Redesigning an antibody against 3-dehydroquinate dehydratase

The target is bacterial 3-dehydroquinate dehydratase: MKFLIINGPNLNLLGKRQPEIYGRVSLDEINQQLKSLAAEYRVALEFFQSNSEGEIIDVLHRAGTDKTDIDCIILNPGALTHYSYALADAVAAISIPVIEVHLSNIYGREKFRRESVVASVATGQITGFGPASYIAAFYAALYLLGKEMRRI

The starting antibody Fv, with heavy (HC) and light (LC) chains each numbered sequentially: VH: EVQLVESGAEVKKPGASVKVSCKASGYTFTDSAIHWVRQAPGQRLEWMGWIIVYYDKTKYSQKFQDRVTITRDTSASTAYMELSSLRSEDTAIYYCAREEIIEPNPEVFGEFTGMDYWGQGTLVTVSS VL: QSALTQPASVSGSPGQSITISCTGTSSNIGRYKDVSWFQQHPGKAPKLMLYDVSKRASGVSSRFSGSKSGNTASLTISGLQAEDEADYYCSSLDTGLTFVFGGGTKLTVL

Structure prediction before any mutation:
Amino acid sequence: MKFLIINGPNLNLLGKRQPEIYGRVSLDEINQQLKSLAAEYRVALEFFQSNSEGEIIDVLHRAGTDKTDIDCIILNPGALTHYSYALADAVAAISIPVIEVHLSNIYGREKFRRESVVASVATGQITGFGPASYIAAFYAALYLLGKEMRRI
Amino acid sequence: EVQLVESGAEVKKPGASVKVSCKASGYTFTDSAIHWVRQAPGQRLEWMGWIIVYYDKTKYSQKFQDRVTITRDTSASTAYMELSSLRSEDTAIYYCAREEIIEPNPEVFGEFTGMDYWGQGTLVTVSS
Amino acid sequence: QSALTQPASVSGSPGQSITISCTGTSSNIGRYKDVSWFQQHPGKAPKLMLYDVSKRASGVSSRFSGSKSGNTASLTISGLQAEDEADYYCSSLDTGLTFVFGGGTKLTVL
């Protein structure tokens, strides 16, 4: 089982930029928490971060081919989620489940941030739990794939 | 060359405990999990548990979870398995086995290679 | 807890191909790709032959191949050689993130 973790624009600055909104936890620290879970659940991970819309689209296309063994994508599109129909079309074009994540509650922010064009084509969305949004997405991916998820 | 060297054979009385060591060399110990598998004379292999070395996380077979403890010392590149409340049916060869968790770069994690290298086995005899 | 079912023995002549089956359930082989095969000669530790159903361990001959269908995994040894005579065990990840072994198969090369 393999998950692809995609982080969009400016997420390489996580933990430094606007910590009152996004917190002080870096992307590397989030990835370390995901690796700890992955080791426990025997999940392989790939990580990708880019500030380029086109690179993210190309990665989604490659993940959707028969040449990879990616079972689920956890995508934080950053600001692209609010306006990038090109990204939304890329998500819609692949058959792999895509879970959209955000650290902040995007619906409690500026008017232009209250809409996600990705959400309508994603498998689901998790927003507003800080770093735990990624952790929740990891467990959601396990549930979707019918793997080692204990019911409570 | 990857090697796992286990501690020597032991003879124990019922009710005692045994602690088997497994010293790893020839690779980065923290990049692996260590499995413990036993084999009674003429019997099948029986999985006991594992430890993910870097994260110090363990899983145990339900059969052994109340009696087995798996630990490691990263400074000595050594894993340990302790089995308590020994019975005559615990007489077996106890193996440690490595499973590599491949992380070729920061962007790729978690190819599990299976139990690819094994210790020589430790005979534990439980008799009165 | 759950055991994987293997035939007690199989035999073949030098140069033939043989297949050893390993039947589990939907809680192990039917669910997970973490399926391995081990060769064990008398008095020796097990040796990993295949992992993840069909991936050969380092240094293992291409004569060894693996597959899985539903709840059954298979090890195929082509071009049988005398040194292939050994016990063969399958293993699988099981519910609870634990591992289970098969009962073993004694391969005799006649």

Every structure and binding outcome here is computed, not measured.

1. Q: What happens with HC p.Phe109Met, LC p.Tyr32Asn and LC p.Phe99Gln? HC Phe109 lies against target Lys35, Ala38, Ala39 and Leu45, while LC Tyr32 touches target Lys147 and LC Phe99 meets target Arg42. A: The variant is predicted to weaken binding, so the starting design remains the parent. Met109 keeps a backbone hydrogen bond to Leu45 but no longer packs against it, Asn32 has no stable contact, and Gln99 only grazes Arg42. A new backbone hydrogen bond from HC Pro106 to Lys35 apparently cannot offset the lost aromatic surface.

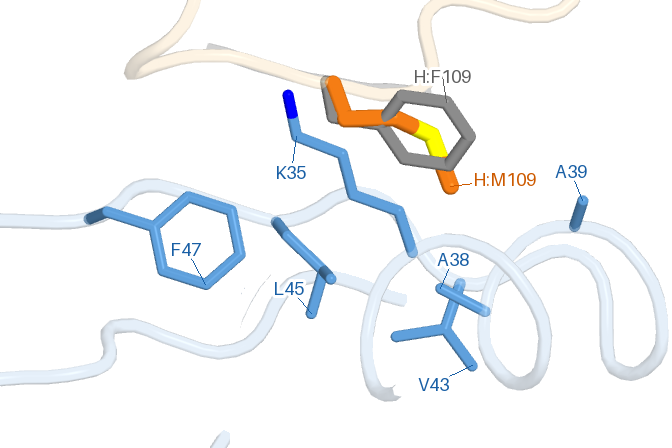
HC p.Phe109Met near target Lys35, Ala38, Ala39 and Leu45, with the old side chain gray, the new one orange and target residues blue. Each close-up shows one of several predicted models, with close polar atoms joined by dashes; the text counts only contacts that most of the models share.

2. Q: How do HC p.Tyr55Asp and HC p.Glu99Ala fare? Tyr55 hydrogen-bonds to target Gln32 and covers Lys35, Ser36 and Ala39 on the same helix. Glu99 forms a salt bridge with target Arg42. A: The pair ranks far worse and is dropped. The model cannot place the antibody reliably, leaving no new contacts to read. Removing a ring from the helix and a countercharge from Arg42 could each be costly.

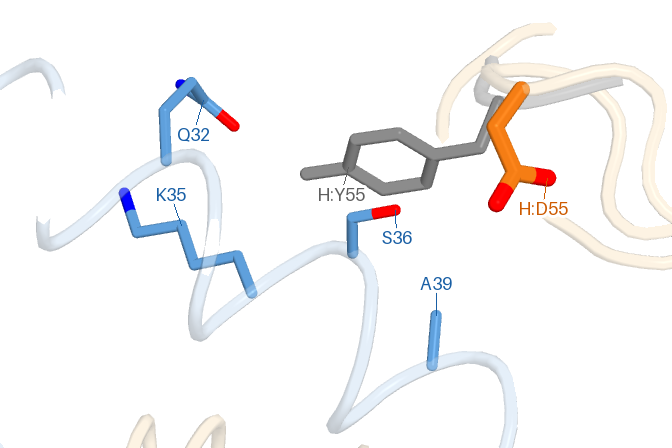
HC p.Tyr55Asp, overlaid on the parent's pose, beside target Gln32, Lys35, Ser36 and Ala39.

3. Q: What about HC p.Ile52Phe, LC p.Asp34Gly and LC p.Phe99Leu? HC Ile52, in CDR-H2, sits against target Ala39 and Glu40. LC Asp34 pairs with the charge of target Arg42, and LC Phe99 rests on that same arginine. A: These substitutions are predicted to impair binding severely, and the parent stays. Phe52 reaches Ala39 but not Glu40, while neither Gly34 nor Leu99 holds a contact. The ring may fit the helix less well than branched isoleucine, though Arg42 loses partners at the same time.

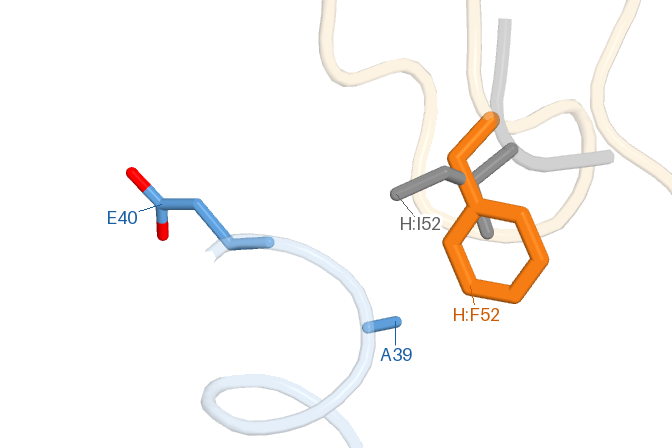
HC p.Ile52Phe beside target Ala39 and Glu40.

4. Q: What follows from HC p.Tyr55Ala, HC p.Gly110Leu and LC p.Phe99Tyr? Tyr55 covers the target helix, Gly110 in CDR-H3 just brushes target Val43 and Ala44, and Phe99 contacts target Arg42. A: This combination ranks far worse and is set aside, with no dependable binding arrangement. Alanine cannot cover what a ring does, and leucine may crowd a spot suited to glycine, but both explanations are conjecture.

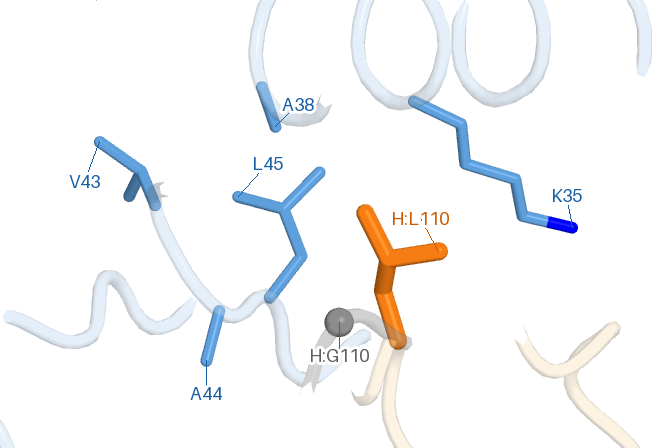
HC p.Gly110Leu near target Val43, Ala44 and Leu45.

5. Q: Where do HC p.Tyr55Trp and HC p.Phe109Asn lead? Both original rings touch target Lys35 and Ala39, with Tyr55 also bonding to Gln32 and Phe109 to the Leu45 backbone. A: Together they are predicted to weaken binding, and neither is kept. Trp55 retains only Lys35 and Ser36, and Asn109 only Lys35. LC Arg31 also loses its hydrogen bond to target Gly146. A small polar amide is probably a poor cover for the greasy patch formed by Ala38, Ala39 and Leu45.

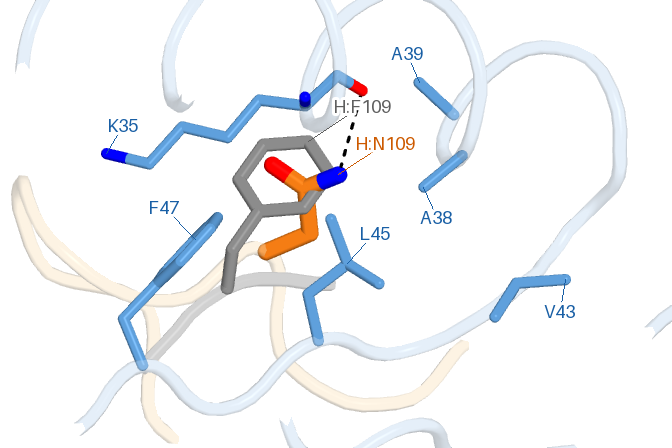
HC p.Phe109Asn near target Lys35, Ala38, Ala39 and Leu45.

6. Q: How does the antibody respond to HC p.Lys57Ile, HC p.Phe112Gly and LC p.Leu97Arg? Lys57 hydrogen-bonds to target Ser36 and forms a salt bridge with Glu40. Phe112 lies on target Ala39 and Arg42, and Leu97 on target Tyr41. A: The variant ranks far worse, leaving the parent in place. No trustworthy complex emerges, so blame cannot be assigned. Isoleucine cannot supply lysine's polar bonds, and glycine removes the ring altogether, either of which might unsettle the interface.

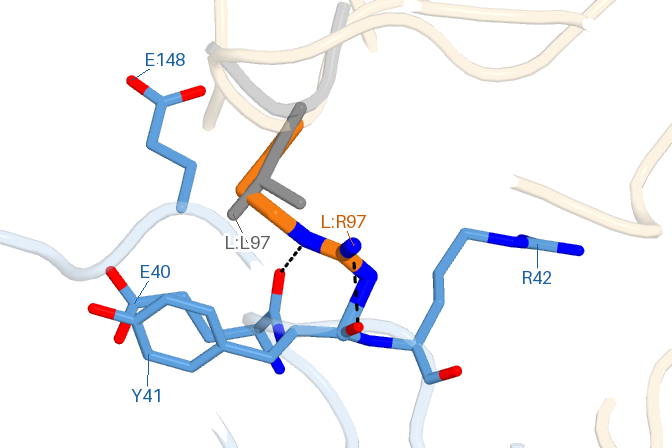
LC p.Leu97Arg near target Glu40, Tyr41 and Arg42.

7. Q: What comes of HC p.Tyr55Phe, LC p.Arg31Ile and LC p.Asp34Gly? Tyr55 hydrogen-bonds to target Gln32, Arg31 to the backbone of target Gly146, and Asp34 forms a salt bridge with target Arg42. A: The set is predicted to improve binding and becomes the parent. Those polar bonds all disappear, but Phe55 still covers Lys35, Ser36 and Ala39, and Ile31 rests against Gly146. New packing appears between HC Trp50 and target Glu40, HC Glu99 and Arg42, and HC Phe112 and target Val43. A closer heavy-chain fit may explain the gain, though no single substitution can claim it.

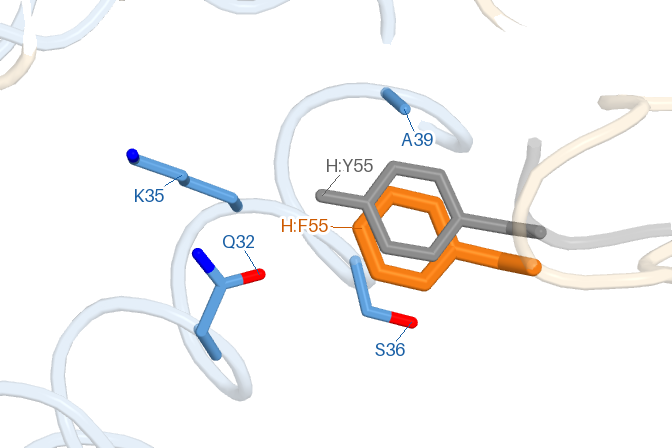
HC p.Tyr55Phe beside target Gln32, Lys35, Ser36 and Ala39.

8. Q: What do HC p.Phe55Tyr, HC p.Phe109Tyr and LC p.Phe99Asp do? The two HC rings lie along the target helix, Phe109 also reaching Leu45, while the LC ring meets target Arg42. A: The result ranks worse and is not carried forward. Tyr109 preserves the old contacts, Tyr55 regains Gln32 but loses Ala39, and Asp99 makes a salt bridge with Arg42. However, HC Trp50 and HC Glu99 lose their recently gained packing. The extra polar bonds may be worth less than that close fit.

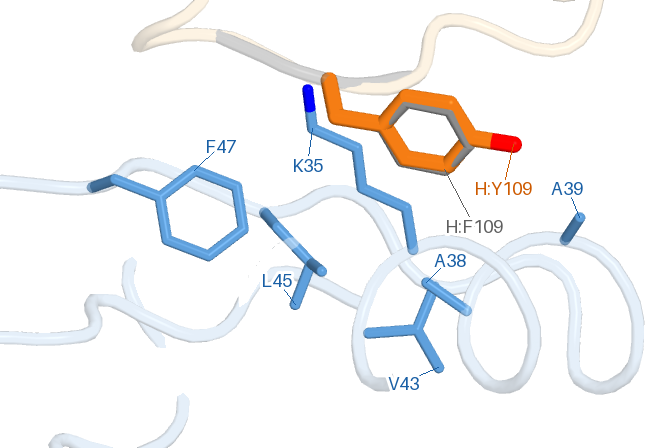
HC p.Phe109Tyr near target Lys35, Ala38, Ala39 and Leu45.

9. Q: And HC p.Phe55Tyr with LC p.Tyr32Leu and LC p.Phe99Trp? Phe55 covers target Lys35, Ser36 and Ala39, Tyr32 has no lasting contact in this parent, and Phe99 touches target Arg42. A: This trio is predicted to impair binding, so the parent is unchanged. Tyr55 again trades Ala39 for Gln32, Leu32 finds no partner, and Trp99 only skims Arg42. Thinner packing could contribute, but the contacts point to no clear culprit.

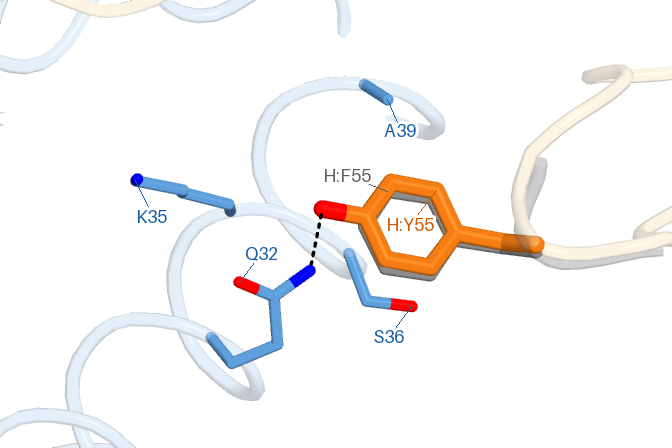
HC p.Phe55Tyr beside target Gln32, Lys35, Ser36 and Ala39.

10. Q: What is the effect of HC p.Glu99Asp, HC p.Phe109Trp and LC p.Leu97Ile? Glu99 both packs and pairs with target Arg42, Phe109 spans target Lys35, Ala38, Ala39 and Leu45, and Leu97 touches target Glu40 and Tyr41. A: Although each keeps its chemical class, they are predicted to weaken binding sharply and are discarded. Asp99 keeps only the salt bridge, Trp109 loses packing with Ala38 and Leu45, and Ile97 swaps Glu40 for Arg42. HC Val108 picks up target Lys2 and Glu46, but HC Glu103 loses its salt bridge to Lys35, and HC Trp50 and Phe112 lose their recent gains. The altered side-chain shapes may shift how CDR-H3 sits.

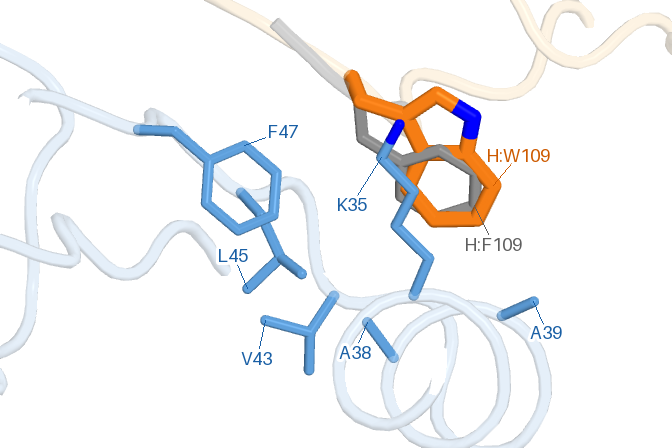
HC p.Phe109Trp near target Lys35, Ala38, Ala39 and Leu45.

11. Q: How do HC p.Phe55Tyr, HC p.Glu107Asn and LC p.Phe99Trp perform? Phe55 lies on the target helix, Glu107 makes a backbone hydrogen bond with target Phe47, and Phe99 contacts target Arg42. A: The variant ranks better, and all three pass into the new parent. Tyr55 bonds to Gln32 while keeping Ala39, Asn107 adds packing against Phe47 to the backbone bond, and Trp99 has little contact with Arg42. A neutral amide may sit more comfortably than an acid near target Glu46. Round 9 shared the other two substitutions, which hints at Asn107, but it also changed LC Tyr32, so the comparison is not clean.

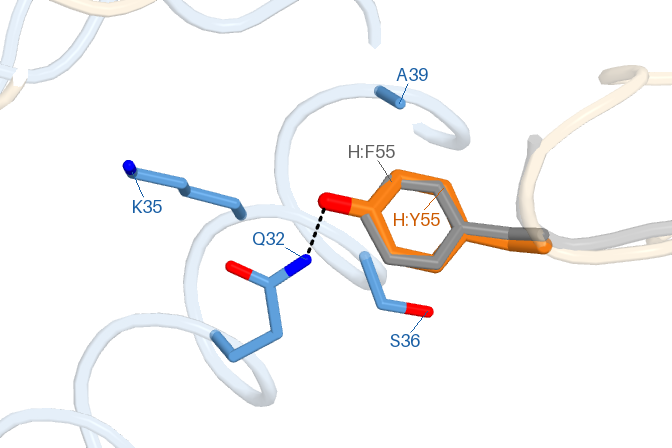
HC p.Phe55Tyr with target Gln32, Lys35, Ser36 and Ala39.

12. Q: What happens with LC p.Ile31Arg and LC p.Tyr32Phe? In this parent's CDR-L1, Ile31 grazes target Gly146 and Tyr32 leans on target Lys147. A: Predicted binding is essentially unchanged, and the parent is retained. Arg31 restores the hydrogen bond to the Gly146 backbone, and Phe32 keeps the Lys147 contact. This edge of the interface seems tolerant, perhaps because it is exposed to solvent.

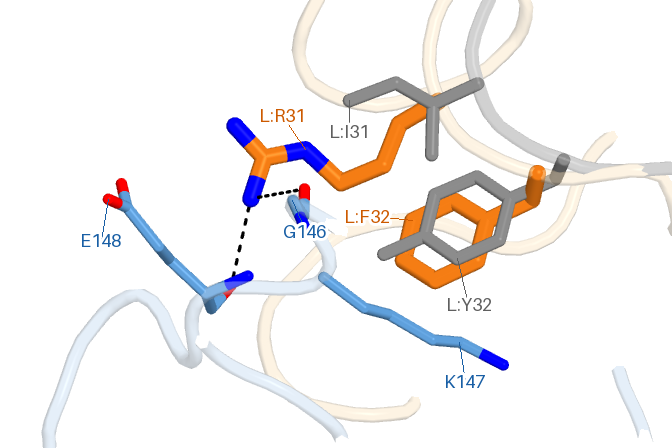
LC p.Ile31Arg and LC p.Tyr32Phe beside target Gly146, Lys147 and Glu148.

13. Q: What results from HC p.Ile52Phe, HC p.Tyr55Trp and HC p.Phe109Glu? All three original residues touch target Ala39, with Ile52 extending to Glu40, Tyr55 to Gln32 and Phe109 to Leu45. A: The design ranks far worse and is rejected. Its placement on the target is too uncertain to interpret. Extra bulk in CDR-H2 and a charge on a largely nonpolar patch are both plausible causes.

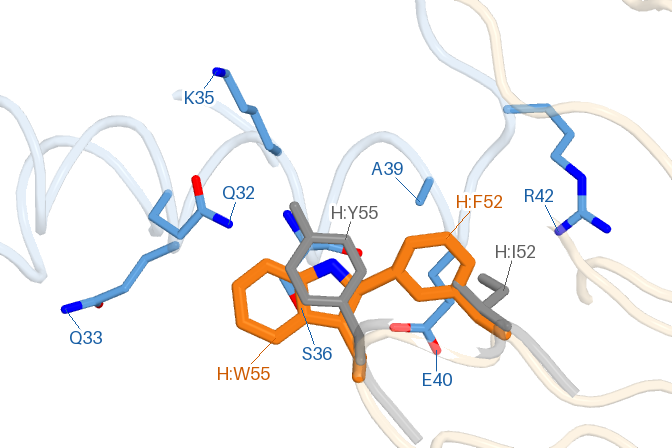
HC p.Tyr55Trp and HC p.Ile52Phe, overlaid on the parent's pose, near target Gln32, Lys35, Ser36, Ala39 and Glu40.

14. Q: What do HC p.Pro104Lys and LC p.Leu97Arg bring? Pro104 has no persistent target contact, while Leu97 sits against target Glu40 and Tyr41. A: The pair is predicted to strengthen binding, and both are kept. Arg97 preserves that packing and adds a salt bridge to Glu40, while Lys104 stays clear of the target and HC Phe109 loses touch with Ala39. Arginine's long stem and charged tip offer the likeliest explanation, though an indirect effect of Lys104 remains possible. Arg97 also appeared in round 6, suggesting that the accompanying substitutions caused that setback.

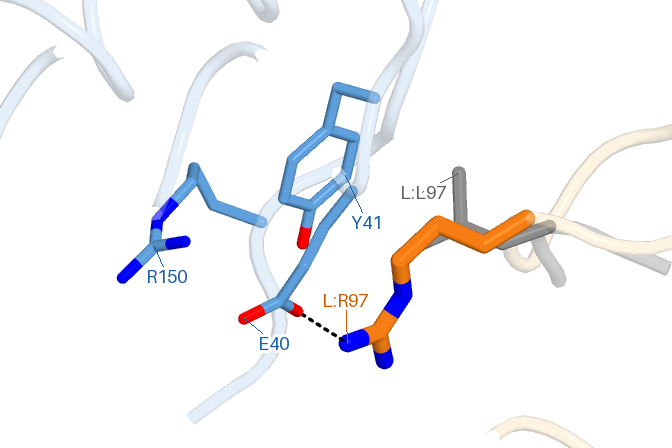
LC p.Leu97Arg beside target Glu40, Tyr41 and Arg150.

The best design comes from round 14 and ranks far better than the start, with a confidently predicted interface: VH: EVQLVESGAEVKKPGASVKVSCKASGYTFTDSAIHWVRQAPGQRLEWMGWIIVYYDKTKYSQKFQDRVTITRDTSASTAYMELSSLRSEDTAIYYCAREEIIEKNPNVFGEFTGMDYWGQGTLVTVSS VL: QSALTQPASVSGSPGQSITISCTGTSSNIGIYKGVSWFQQHPGKAPKLMLYDVSKRASGVSSRFSGSKSGNTASLTISGLQAEDEADYYCSSLDTGRTWVFGGGTKLTVL

It carries HC p.Pro104Lys and p.Glu107Asn, plus LC p.Arg31Ile, p.Asp34Gly, p.Leu97Arg and p.Phe99Trp. HC position 55 is back to tyrosine.

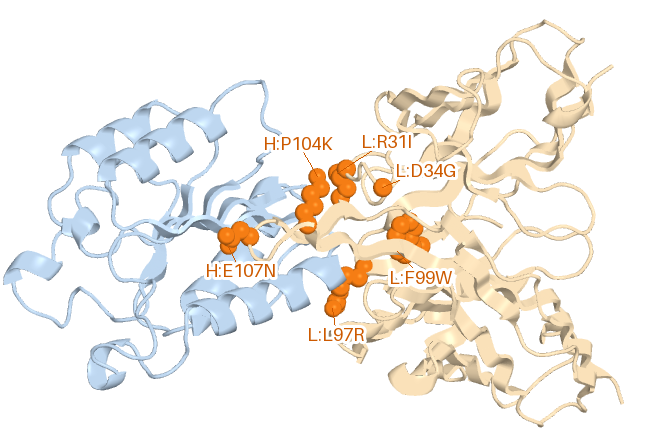
The final complex, with the target pale blue, the binder pale orange and side chains that differ from the start as orange spheres.

So what does this target want? The predictions favor close packing along its helix from Lys35 to Tyr41: Ile at HC 52, Tyr or Phe at HC 55, Phe at HC 109 and 112, and Trp at HC 50. They also favor backbone hydrogen bonds from HC Phe109 and Asn107 to the target strand at Leu45 and Phe47. Complementary charges surround this core, with HC Lys57 and LC Arg97 facing target Glu40, HC Glu103 facing Lys35, and HC Glu99 facing Arg42, which HC Phe112 and LC Leu93 also flank.

The LC Asp34 salt bridge and the LC Arg31 hydrogen bond appear dispensable. The predictions argue against replacing HC Phe109, enlarging HC Ile52, putting a small residue or Trp at HC 55, or removing or shortening HC Glu99. Since substitutions always came in groups, these are patterns across variants, and no individual effect is proven.